# ASCH domain-containing protein: a minibinder worked through one step at a time

The target is an ASCH domain-containing protein from Thermoproteota (the sequence may be one domain of it).

Target sequence: MARRRSVQQVEPQTFLMSIRPQFAFQILRGEKKFELRRWIGVPVAPGSVVVIYASGSVKALVGEFLVGRVYHGAPEEVWKQVMMHPSPGVDRDDWPYIRGAKKAMALEVEKVIVYPRQVTLQELRRIIPGWQPPISYKVLREGDPLYELIVKRLRRLAGYDEELGVMEKL

Starting binder, a 64-residue minibinder and the first template: MSEFEEFQKENDEVVEEIAKKAKEKGLTKEEIKELVKKNPRLKKYGKRLQKAVFARLLIVLKKQ

Predicted starting complex, target first:
Amino acid sequence: MARRRSVQQVEPQTFLMSIRPQFAFQILRGEKKFELRRWIGVPVAPGSVVVIYASGSVKALVGEFLVGRVYHGAPEEVWKQVMMHPSPGVDRDDWPYIRGAKKAMALEVEKVIVYPRQVTLQELRRIIPGWQPPISYKVLREGDPLYELIVKRLRRLAGYDEELGVMEKL
Amino acid sequence: MSEFEEFQKENDEVVEEIAKKAKEKGLTKEEIKELVKKNPRLKKYGKRLQKAVFARLLIVLKKQ
Repeated sequence: MARRRSVQQVEPQTFLMSIRPQFAFQILRGEKKFELRRWIGVPVAPGSVVVIYASGSVKALVGEFLVGRVYHGAPEEVWKQVMMHPSPGVDRDDWPYIRGAKKAMALEVEKVIVYPRQVTLQELRRIIPGWQPPISYKVLREGDPLYELIVKRLRRLAGYDEELGVMEKL
Repeated sequence: MSEFEEFQKENDEVVEEIAKKAKEKGLTKEEIKELVKKNPRLKKYGKRLQKAVFARLLIVLKKQ
């Protein structure tokens, strides 16, 4: 019996990540060049986009970043690879976040977009009843209500950014 | 209050103030950009976050 082979490939995707306010703000300011995360079995490919849900007291979608290089492995190995970069924006505050994990990953932060209008948890639940942020991170697929109703809109608002990019160069 | 929350508060208040001034005085985009860049409440946040405040202002004022 021949079954159609489904080739599972690690391709660039959109992810939603819950990131603590301190680290989210460091990313948005361009200070943090790597986001460290415990591995949960879901690969993140270079070229992916991470939508940031700032957790804690912020509780909002606040921006996104393009993923550059990705490191996987034991926390110590991932840490060493990140620390080989000049000014990685990662320090002793980040280490406990992956310490003791069986497997960790580091995502290089490229091309940060700060959303001009943030979408609060309250607003998210108004649009998508019962919505909850991920414990760590998850894939946002086309057809997902968050992706269709909110993220596409935020990207169009941030696409207004091309005009801003020209102005910033001036 | 976290640094992020302080920024959110400053962002809200600065946008409200500059949007009102821009409407009342018919400010150009370049004038609004300068008001954001030189705003003492925003100086510590840097260029990327200032750009975000300016983008929000353009969105708010475009909806008037």

Every structure and every binding outcome below was computed, not measured, and any of them could be wrong.

1. The first step tried Q8→E/K33→Y on the starting design. For the binder in complex with the target, the Q8→E/K33→Y variant was predicted to be a strongly affinity-reducing change, so the template stayed as it was. Q8 sits on the binder's helix 1, where its side chain hydrogen-bonded to the target's Q118. K33, on helix 2, lay against the target's M167. The model found no reliable pose for the variant, so its new contacts can't be read. Swapping a neutral amide for a negative charge may have cost the Q118 pairing, but the two mutations came together and neither can be blamed alone.

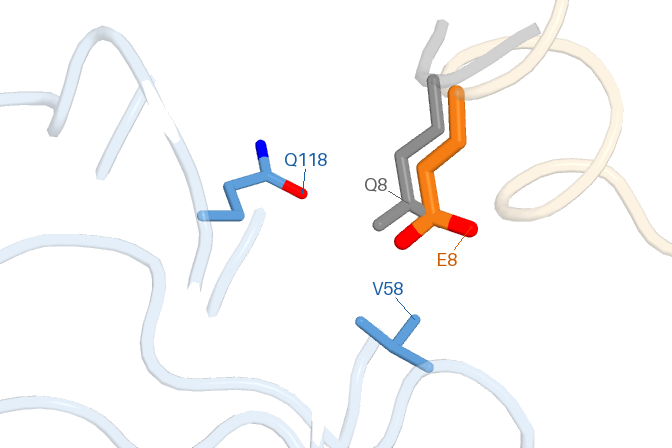
Close-up of Q8→E laid onto the earlier design's pose, with the target's V58 and Q118; the old side chain is gray, the new one orange and the target's residues blue. Here and below, any dashes link polar atoms that lie close in one sampled model; a bond that most other predictions lack is treated as absent in the text.

2. Next came Y45→W/A52→V, again on the starting design. In the presence of Y45→W/A52→V, predicted binding to the target appeared greatly diminished, and the template was kept. Y45, on the binder's short helix 3, rested on the target's F25. A52, on helix 4, sat against the target's V114. Both replacements are bulkier than the originals, and a likely reading is that there was little spare room at one or both places. The variant's own pose was too uncertain to show which.

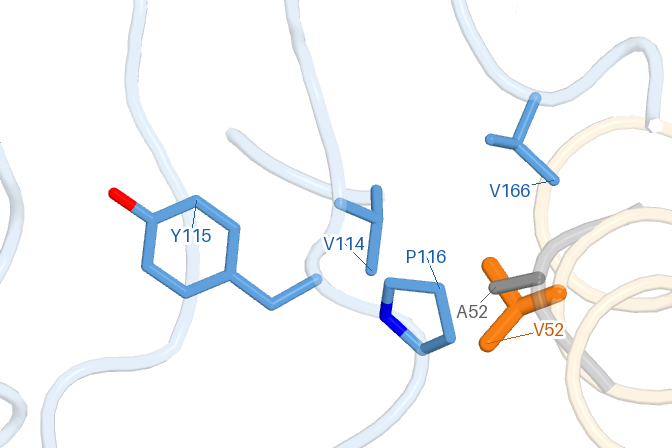
Close-up of A52→V, with the target's V114, Y115, P116 and V166.

3. This step paired R56→V with L58→F, both on helix 4 of the binder. Once R56→V/L58→F was introduced, the binder became a much weaker binder by prediction, and the template did not change. R56 had been lying against the target's P116, while L58 had no steady contact with the target at all. Valine is shorter than arginine and carries no charge, so it probably covered P116 less well. With no trustworthy pose for the variant, that remains a guess, and L58→F may have done some of the harm.

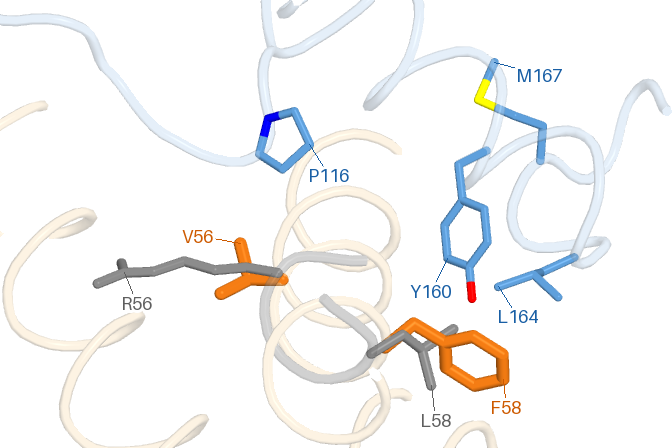
Close-up of L58→F and R56→V, with the target's P116, Y160, L164 and M167.

4. L58→F returned here, this time beside A52→K. Our calculations indicated that A52→K/L58→F strongly disfavored complex formation with the target, so the same template went forward. In the template, the small A52 packed against the target's V114, a greasy side chain. Lysine is long and charged, which suits neither a tight spot nor an oily neighbor, and that may be why this variant fared badly. The model gave no dependable pose to check it against, and the share owed to L58→F can't be separated out.

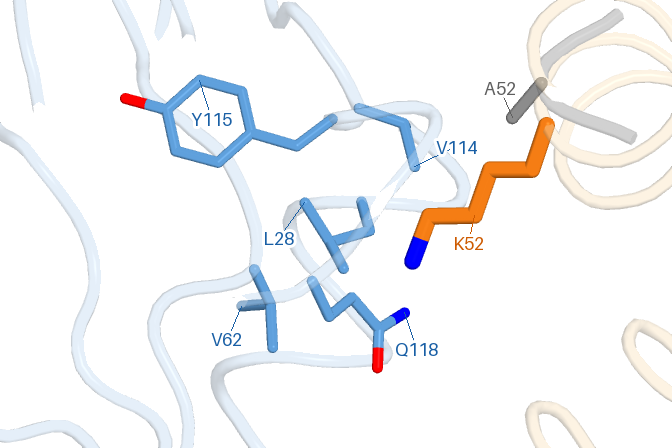
Close-up of A52→K laid onto the earlier design's pose, with the target's L28, V62, V114, Y115 and Q118.

5. The mutations here were F7→I on helix 1 and K47→V at the start of helix 4. What F7→I/K47→V produced, where the target is concerned, was much weaker predicted binding, and the template was retained. F7 had its ring against the target's F25. K47 only just reached the target's E168. Isoleucine is still greasy but has no ring, so losing an aromatic partner for F25 is a plausible cause. The variant's contacts could not be modelled with confidence, and K47→V also removed a positive charge close to an acidic residue.

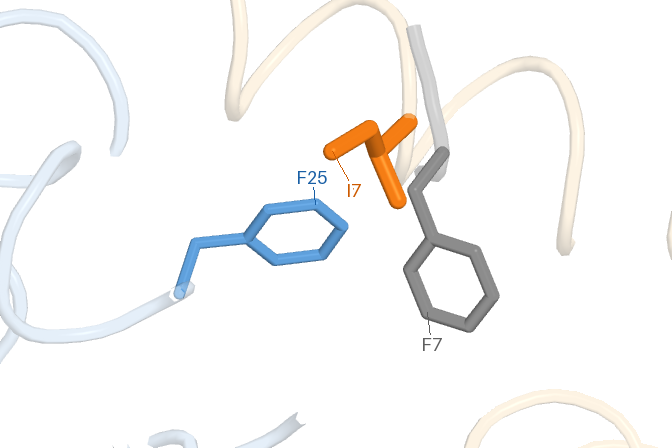
Close-up of F7→I laid onto the earlier design's pose, with the target's F25.

6. F4→V on helix 1 was combined with F54→Y on helix 4. For the binder in complex with the target, the F4→V/F54→Y variant was, by prediction, a strongly affinity-reducing change, and the template stood. F4 was the most deeply engaged residue of the binder, touching the target's P21, F25, L28, A54, V58 and V62. F54 lay against the target's L164 and M167. Valine is far smaller than phenylalanine and would probably leave much of that greasy pocket unfilled. No firm pose emerged for the variant, so the part played by F54→Y stays open.

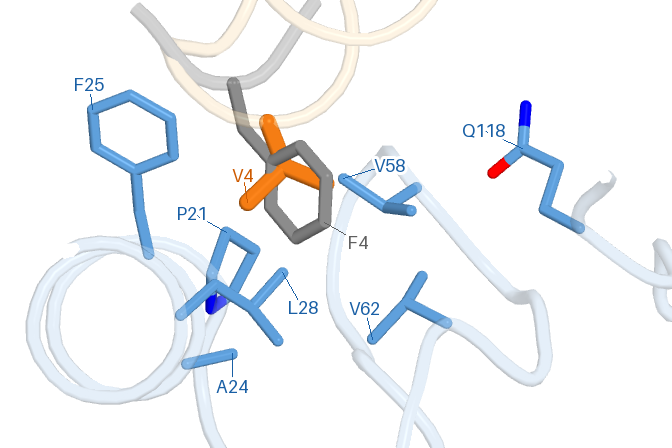
Close-up of F4→V, with the target's P21, A24, F25, L28, V58, V62 and Q118.

7. F4 changed again, now to isoleucine, together with L49→Y on helix 4. In the presence of F4→I/L49→Y, binding to the target appeared much diminished in the predictions, leaving the template untouched. F4 filled the same greasy pocket as before, and L49 packed on the target's F25, L28, R29 and V114. Isoleucine is larger than valine but still lacks the ring, so it may also have underfilled the pocket. Tyrosine at 49 brought extra bulk and a polar hydroxyl to a mostly greasy area. The variant's pose was unclear, and either mutation could be responsible.

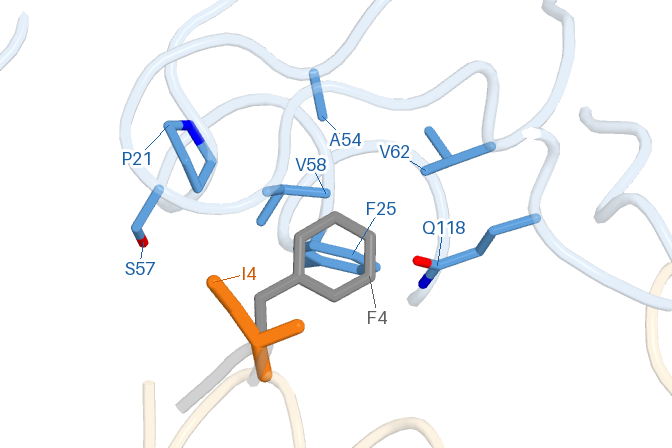
Close-up of F4→I, with the target's P21, F25, A54, S57, V58, V62 and Q118.

8. Two neighbors on helix 4 changed in this step, R48→N and L49→I. Once R48→N/L49→I was introduced, the binder became a much tighter binder by prediction, and this variant became the new template. R48 had hydrogen-bonded to the target's backbone at L28 and V112 and packed on V112 and V114. N48 kept the bond to the backbone of L28 and the packing on V112. I49 held on to R29 and V114 but no longer packed on F25 or L28. Elsewhere, L58 gained a contact with the target's D161, and K29 lost its salt bridge with E163. On balance contacts were lost, so they don't explain the size of the gain; perhaps the shorter, uncharged asparagine simply fits better beside greasy residues.

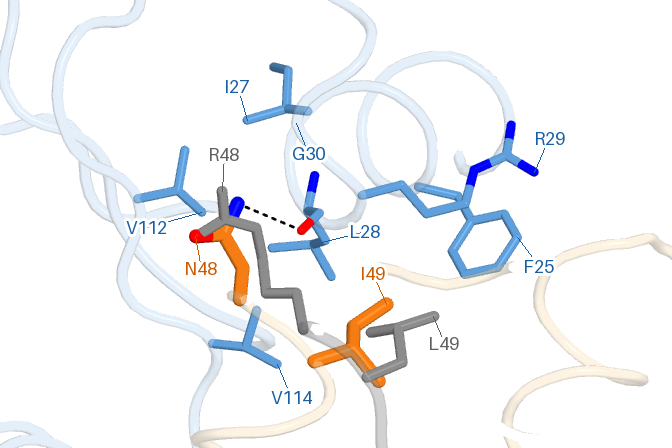
Close-up of R48→N and L49→I, with the target's F25, I27, L28, R29, G30, V112 and V114.

9. On the new template, the mutations were F4→M and K63→Y. Our calculations indicated that F4→M/K63→Y disfavored complex formation with the target, so the template from step 8 was kept. F4 had been packing on the target's P21, A24, F25, L28, V58 and V62; M4 kept only F25, V58 and V62. K63, near the end of helix 4, had no steady contact with the target before or after. The contact of L58 with D161 also went. The flexible, ring-free methionine probably filled the pocket less completely than phenylalanine did.

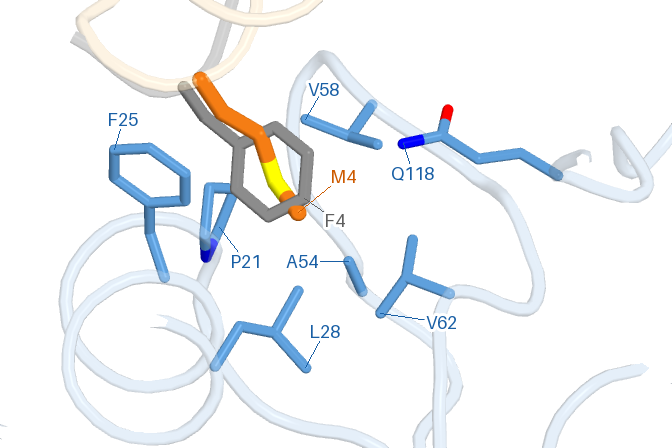
Close-up of F4→M, with the target's P21, F25, L28, A54, V58, V62 and Q118.

10. E3→W on helix 1 was joined with N48→M on helix 4. What E3→W/N48→M produced, where the target is concerned, was much weaker predicted binding, and the template held. E3 had formed a salt bridge with the target's R29 while also resting on F25. N48 had hydrogen-bonded to the backbone of L28 and packed on V112. Tryptophan can't form a salt bridge and methionine's side chain can't replace asparagine's hydrogen bond, so lost polar pairing is the likely trouble. The model offered no secure pose, and the two losses can't be weighed separately.

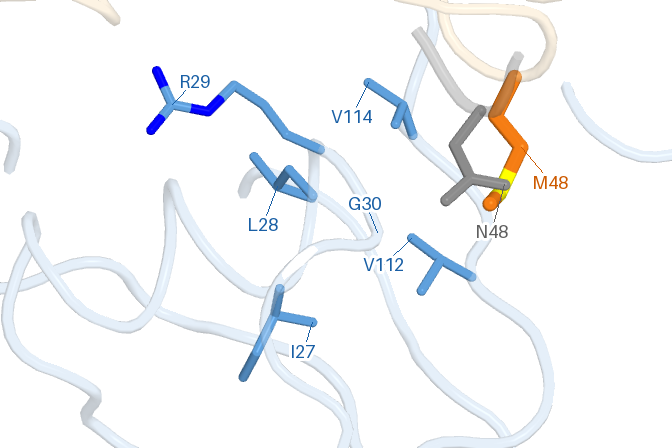
Close-up of N48→M, with the target's I27, L28, R29, G30, V112 and V114.

11. Here Q8→W on helix 1 came with A52→F on helix 4. For the binder in complex with the target, the Q8→W/A52→F variant was predicted to be a strongly affinity-reducing change, so the template remained. Q8 both hydrogen-bonded to the target's Q118 and packed on it, and A52 sat against V114. Each was replaced by a large aromatic residue, and the likely problem is sheer size, above all where an alanine had been. The resulting pose could not be trusted, so the contacts don't say which mutation mattered more.

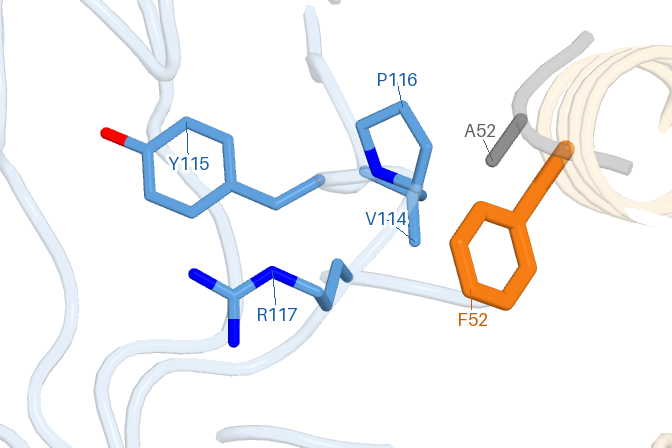
Close-up of A52→F, with the target's V114, Y115, P116 and R117.

12. This step brought in N11→R on helix 1 and A55→L on helix 4. In the presence of N11→R/A55→L, predicted binding to the target appeared enhanced, and the variant became the template. N11 had made no steady contact; R11 hydrogen-bonded to the target's Q118, taking over from Q8, which lost its own bond there. A55 had touched only P116, while L55 reached both P116 and A158. I49 also regained packing on F25 and L28, and R56 gained a hydrogen bond to the backbone of P116. F4 lost A24, and L58 lost D161. The larger greasy side chain at 55 probably covered more of the target's surface, though the gain belongs to the pair.

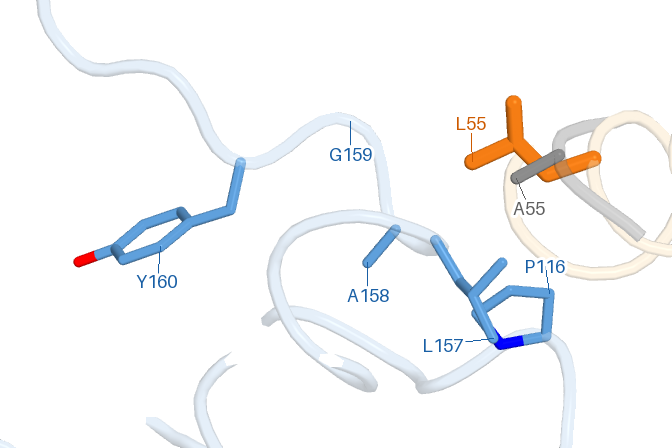
Close-up of A55→L, with the target's P116, L157, A158, G159 and Y160.

13. R11→T and Y45→D were tried on the updated template. Once R11→T/Y45→D was introduced, the binder became a weaker binder by prediction, and the template was unchanged. T11 had no steady contact, although Q8 picked its hydrogen bond to Q118 back up. Y45 had packed on the target's F25; D45 only grazed F25 and R29. I49 came off F25, R56 lost its bond to the backbone of P116, and I59 left P116, while F4 regained A24. A small, charged aspartate is a poor match for the aromatic F25, which may account for part of the loss.

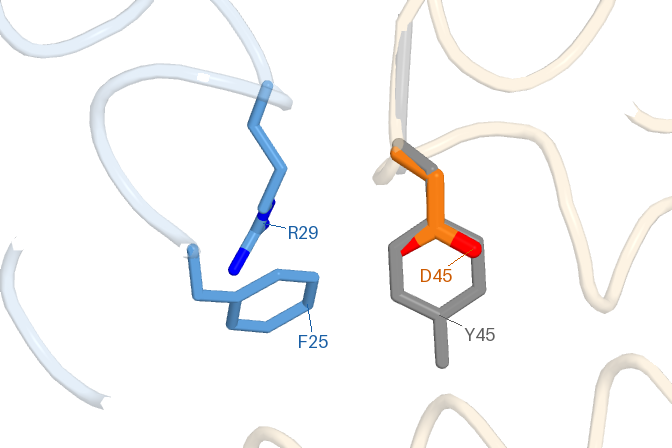
Close-up of Y45→D, with the target's F25 and R29.

14. E3→G on helix 1 was paired with R56→P on helix 4. Our calculations indicated that E3→G/R56→P strongly disfavored complex formation with the target, and the template stayed. G3 lost the salt bridge with R29 and kept only a faint touch on F25. P56 still packed on the target's P116 but gave up the hydrogen bond to its backbone. I49 lost F25 and L28, and L55 exchanged A158 for L157. The binder's backbone at K44 did gain a hydrogen bond to R29. Proline tends to disrupt a helix and glycine has no side chain to pair with R29, so both may have hurt.

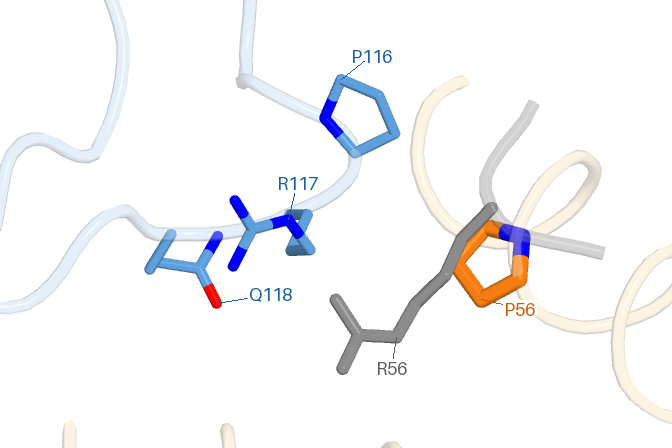
Close-up of R56→P, with the target's P116, R117 and Q118.

15. F7→I came back, now with I59→L on helix 4. What F7→I/I59→L produced, where the target is concerned, was much weaker predicted binding, so the template did not move. I7 still packed on F25, but L59 kept only L157 and lost P116. The whole binder shifted in its pose: E3 came off F25, and F4 came off P21 and L28, while R11 found a hydrogen bond to the backbone of Y115. Losing the ring at position 7 may have loosened helix 1 around F25, but I59→L could equally have driven the shift.

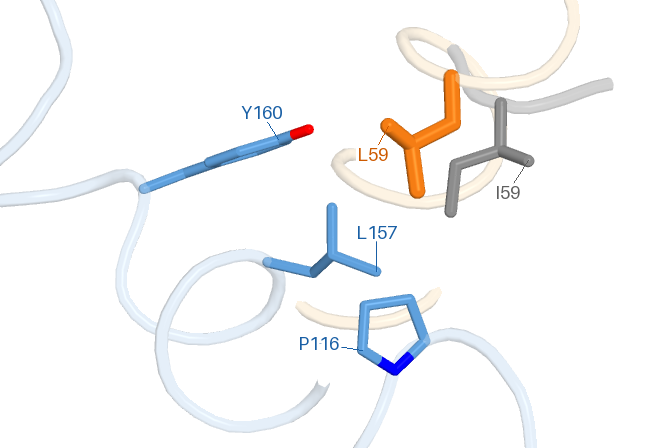
Close-up of I59→L, with the target's P116, L157 and Y160.

16. The mutations were F7→Y on helix 1 and K51→R on helix 4. For the binder in complex with the target, the F7→Y/K51→R variant was predicted to be an affinity-neutral change, and the template was kept. Y7 went on packing against F25. K51 had only brushed the target's A158, whereas R51 hydrogen-bonded to its backbone. Against that, I49 lost its packing on F25 and L28. Tyrosine keeps the aromatic ring, which may be why this swap was tolerated, and the gain at 51 may have offset the loss at 49.

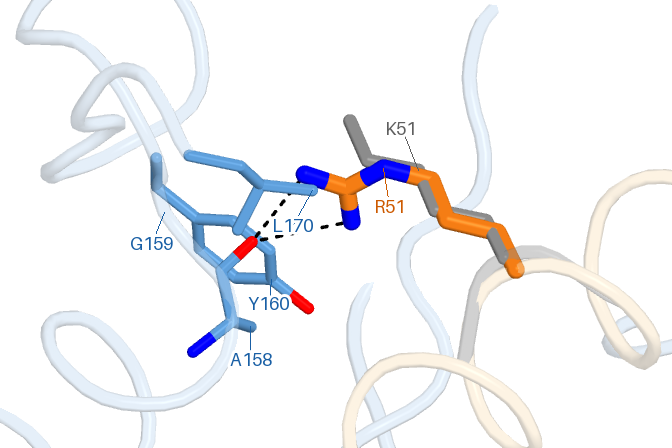
Close-up of K51→R, with the target's A158, G159, Y160 and L170.

17. E5→I and R11→F, both on helix 1, were tried together. In the presence of E5→I/R11→F, predicted binding to the target appeared unaffected, so the template remained in place. E5 had hydrogen-bonded to the target's S57; I5 packed on V58 instead. R11 lost its hydrogen bond to Q118, and F11 barely reached P116, but Q8 recovered a bond to Q118 and F4 regained A24. I49 lost F25. The likely reading is an even trade, with a greasy contact standing in for a polar one at position 5.

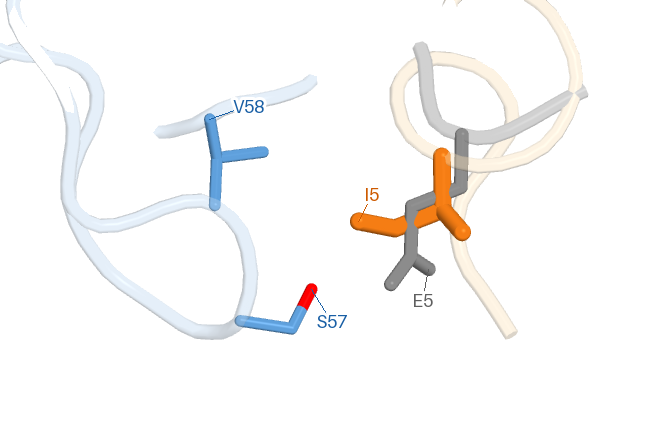
Close-up of E5→I, with the target's S57 and V58.

The best design overall was the template set in step 12, which carries R48→N, L49→I, N11→R and A55→L and is predicted to bind much more tightly than the starting design.

Final binder: MSEFEEFQKERDEVVEEIAKKAKEKGLTKEEIKELVKKNPRLKKYGKNIQKAVFLRLLIVLKKQ

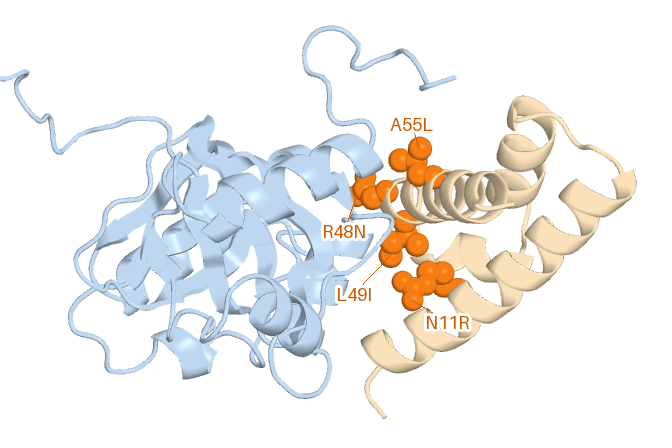
The whole final complex, with the target in pale blue, the binder in pale orange and the side chains that differ from the start shown as orange spheres.

**What this target wants from a binder**

The predictions favor a binder whose helix 1 and helix 4 together grip the greasy surface around the target's F25, L28, V58, V62 and V114. Position 4 looks central. It wants phenylalanine: valine, isoleucine and methionine all came out worse there, though each arrived with a second mutation. Position 7 seems to want an aromatic ring against F25, since tyrosine was tolerated and isoleucine twice was not. Tyrosine is the safest choice at 45, where neither tryptophan nor aspartate helped.

On helix 4, position 52 appears to need something small. Valine, lysine and phenylalanine all went with large predicted losses. Asparagine at 48 and isoleucine at 49 came in together with the largest gain, so they are best kept as a pair; methionine at 48 and tyrosine at 49 both sat in losing variants. Leucine at 55 is favored for its reach over P116 and A158, and isoleucine at 59 is better left alone. Arginine at 56 did better than valine or proline.

For polar contacts, keep a negative charge at position 3 to meet the target's R29, as both tryptophan and glycine there accompanied large losses. The target's Q118 can be served from either 8 or 11, so the arginine at 11 looks useful but replaceable. Position 5 accepted either a hydrogen bond to S57 or a greasy contact with V58. Above all, the predictions advise against shrinking the side chain at 4, crowding 52, or removing the charge at 3. Because the mutations were always tried in pairs, each of these lessons is a strong hint, not a proof.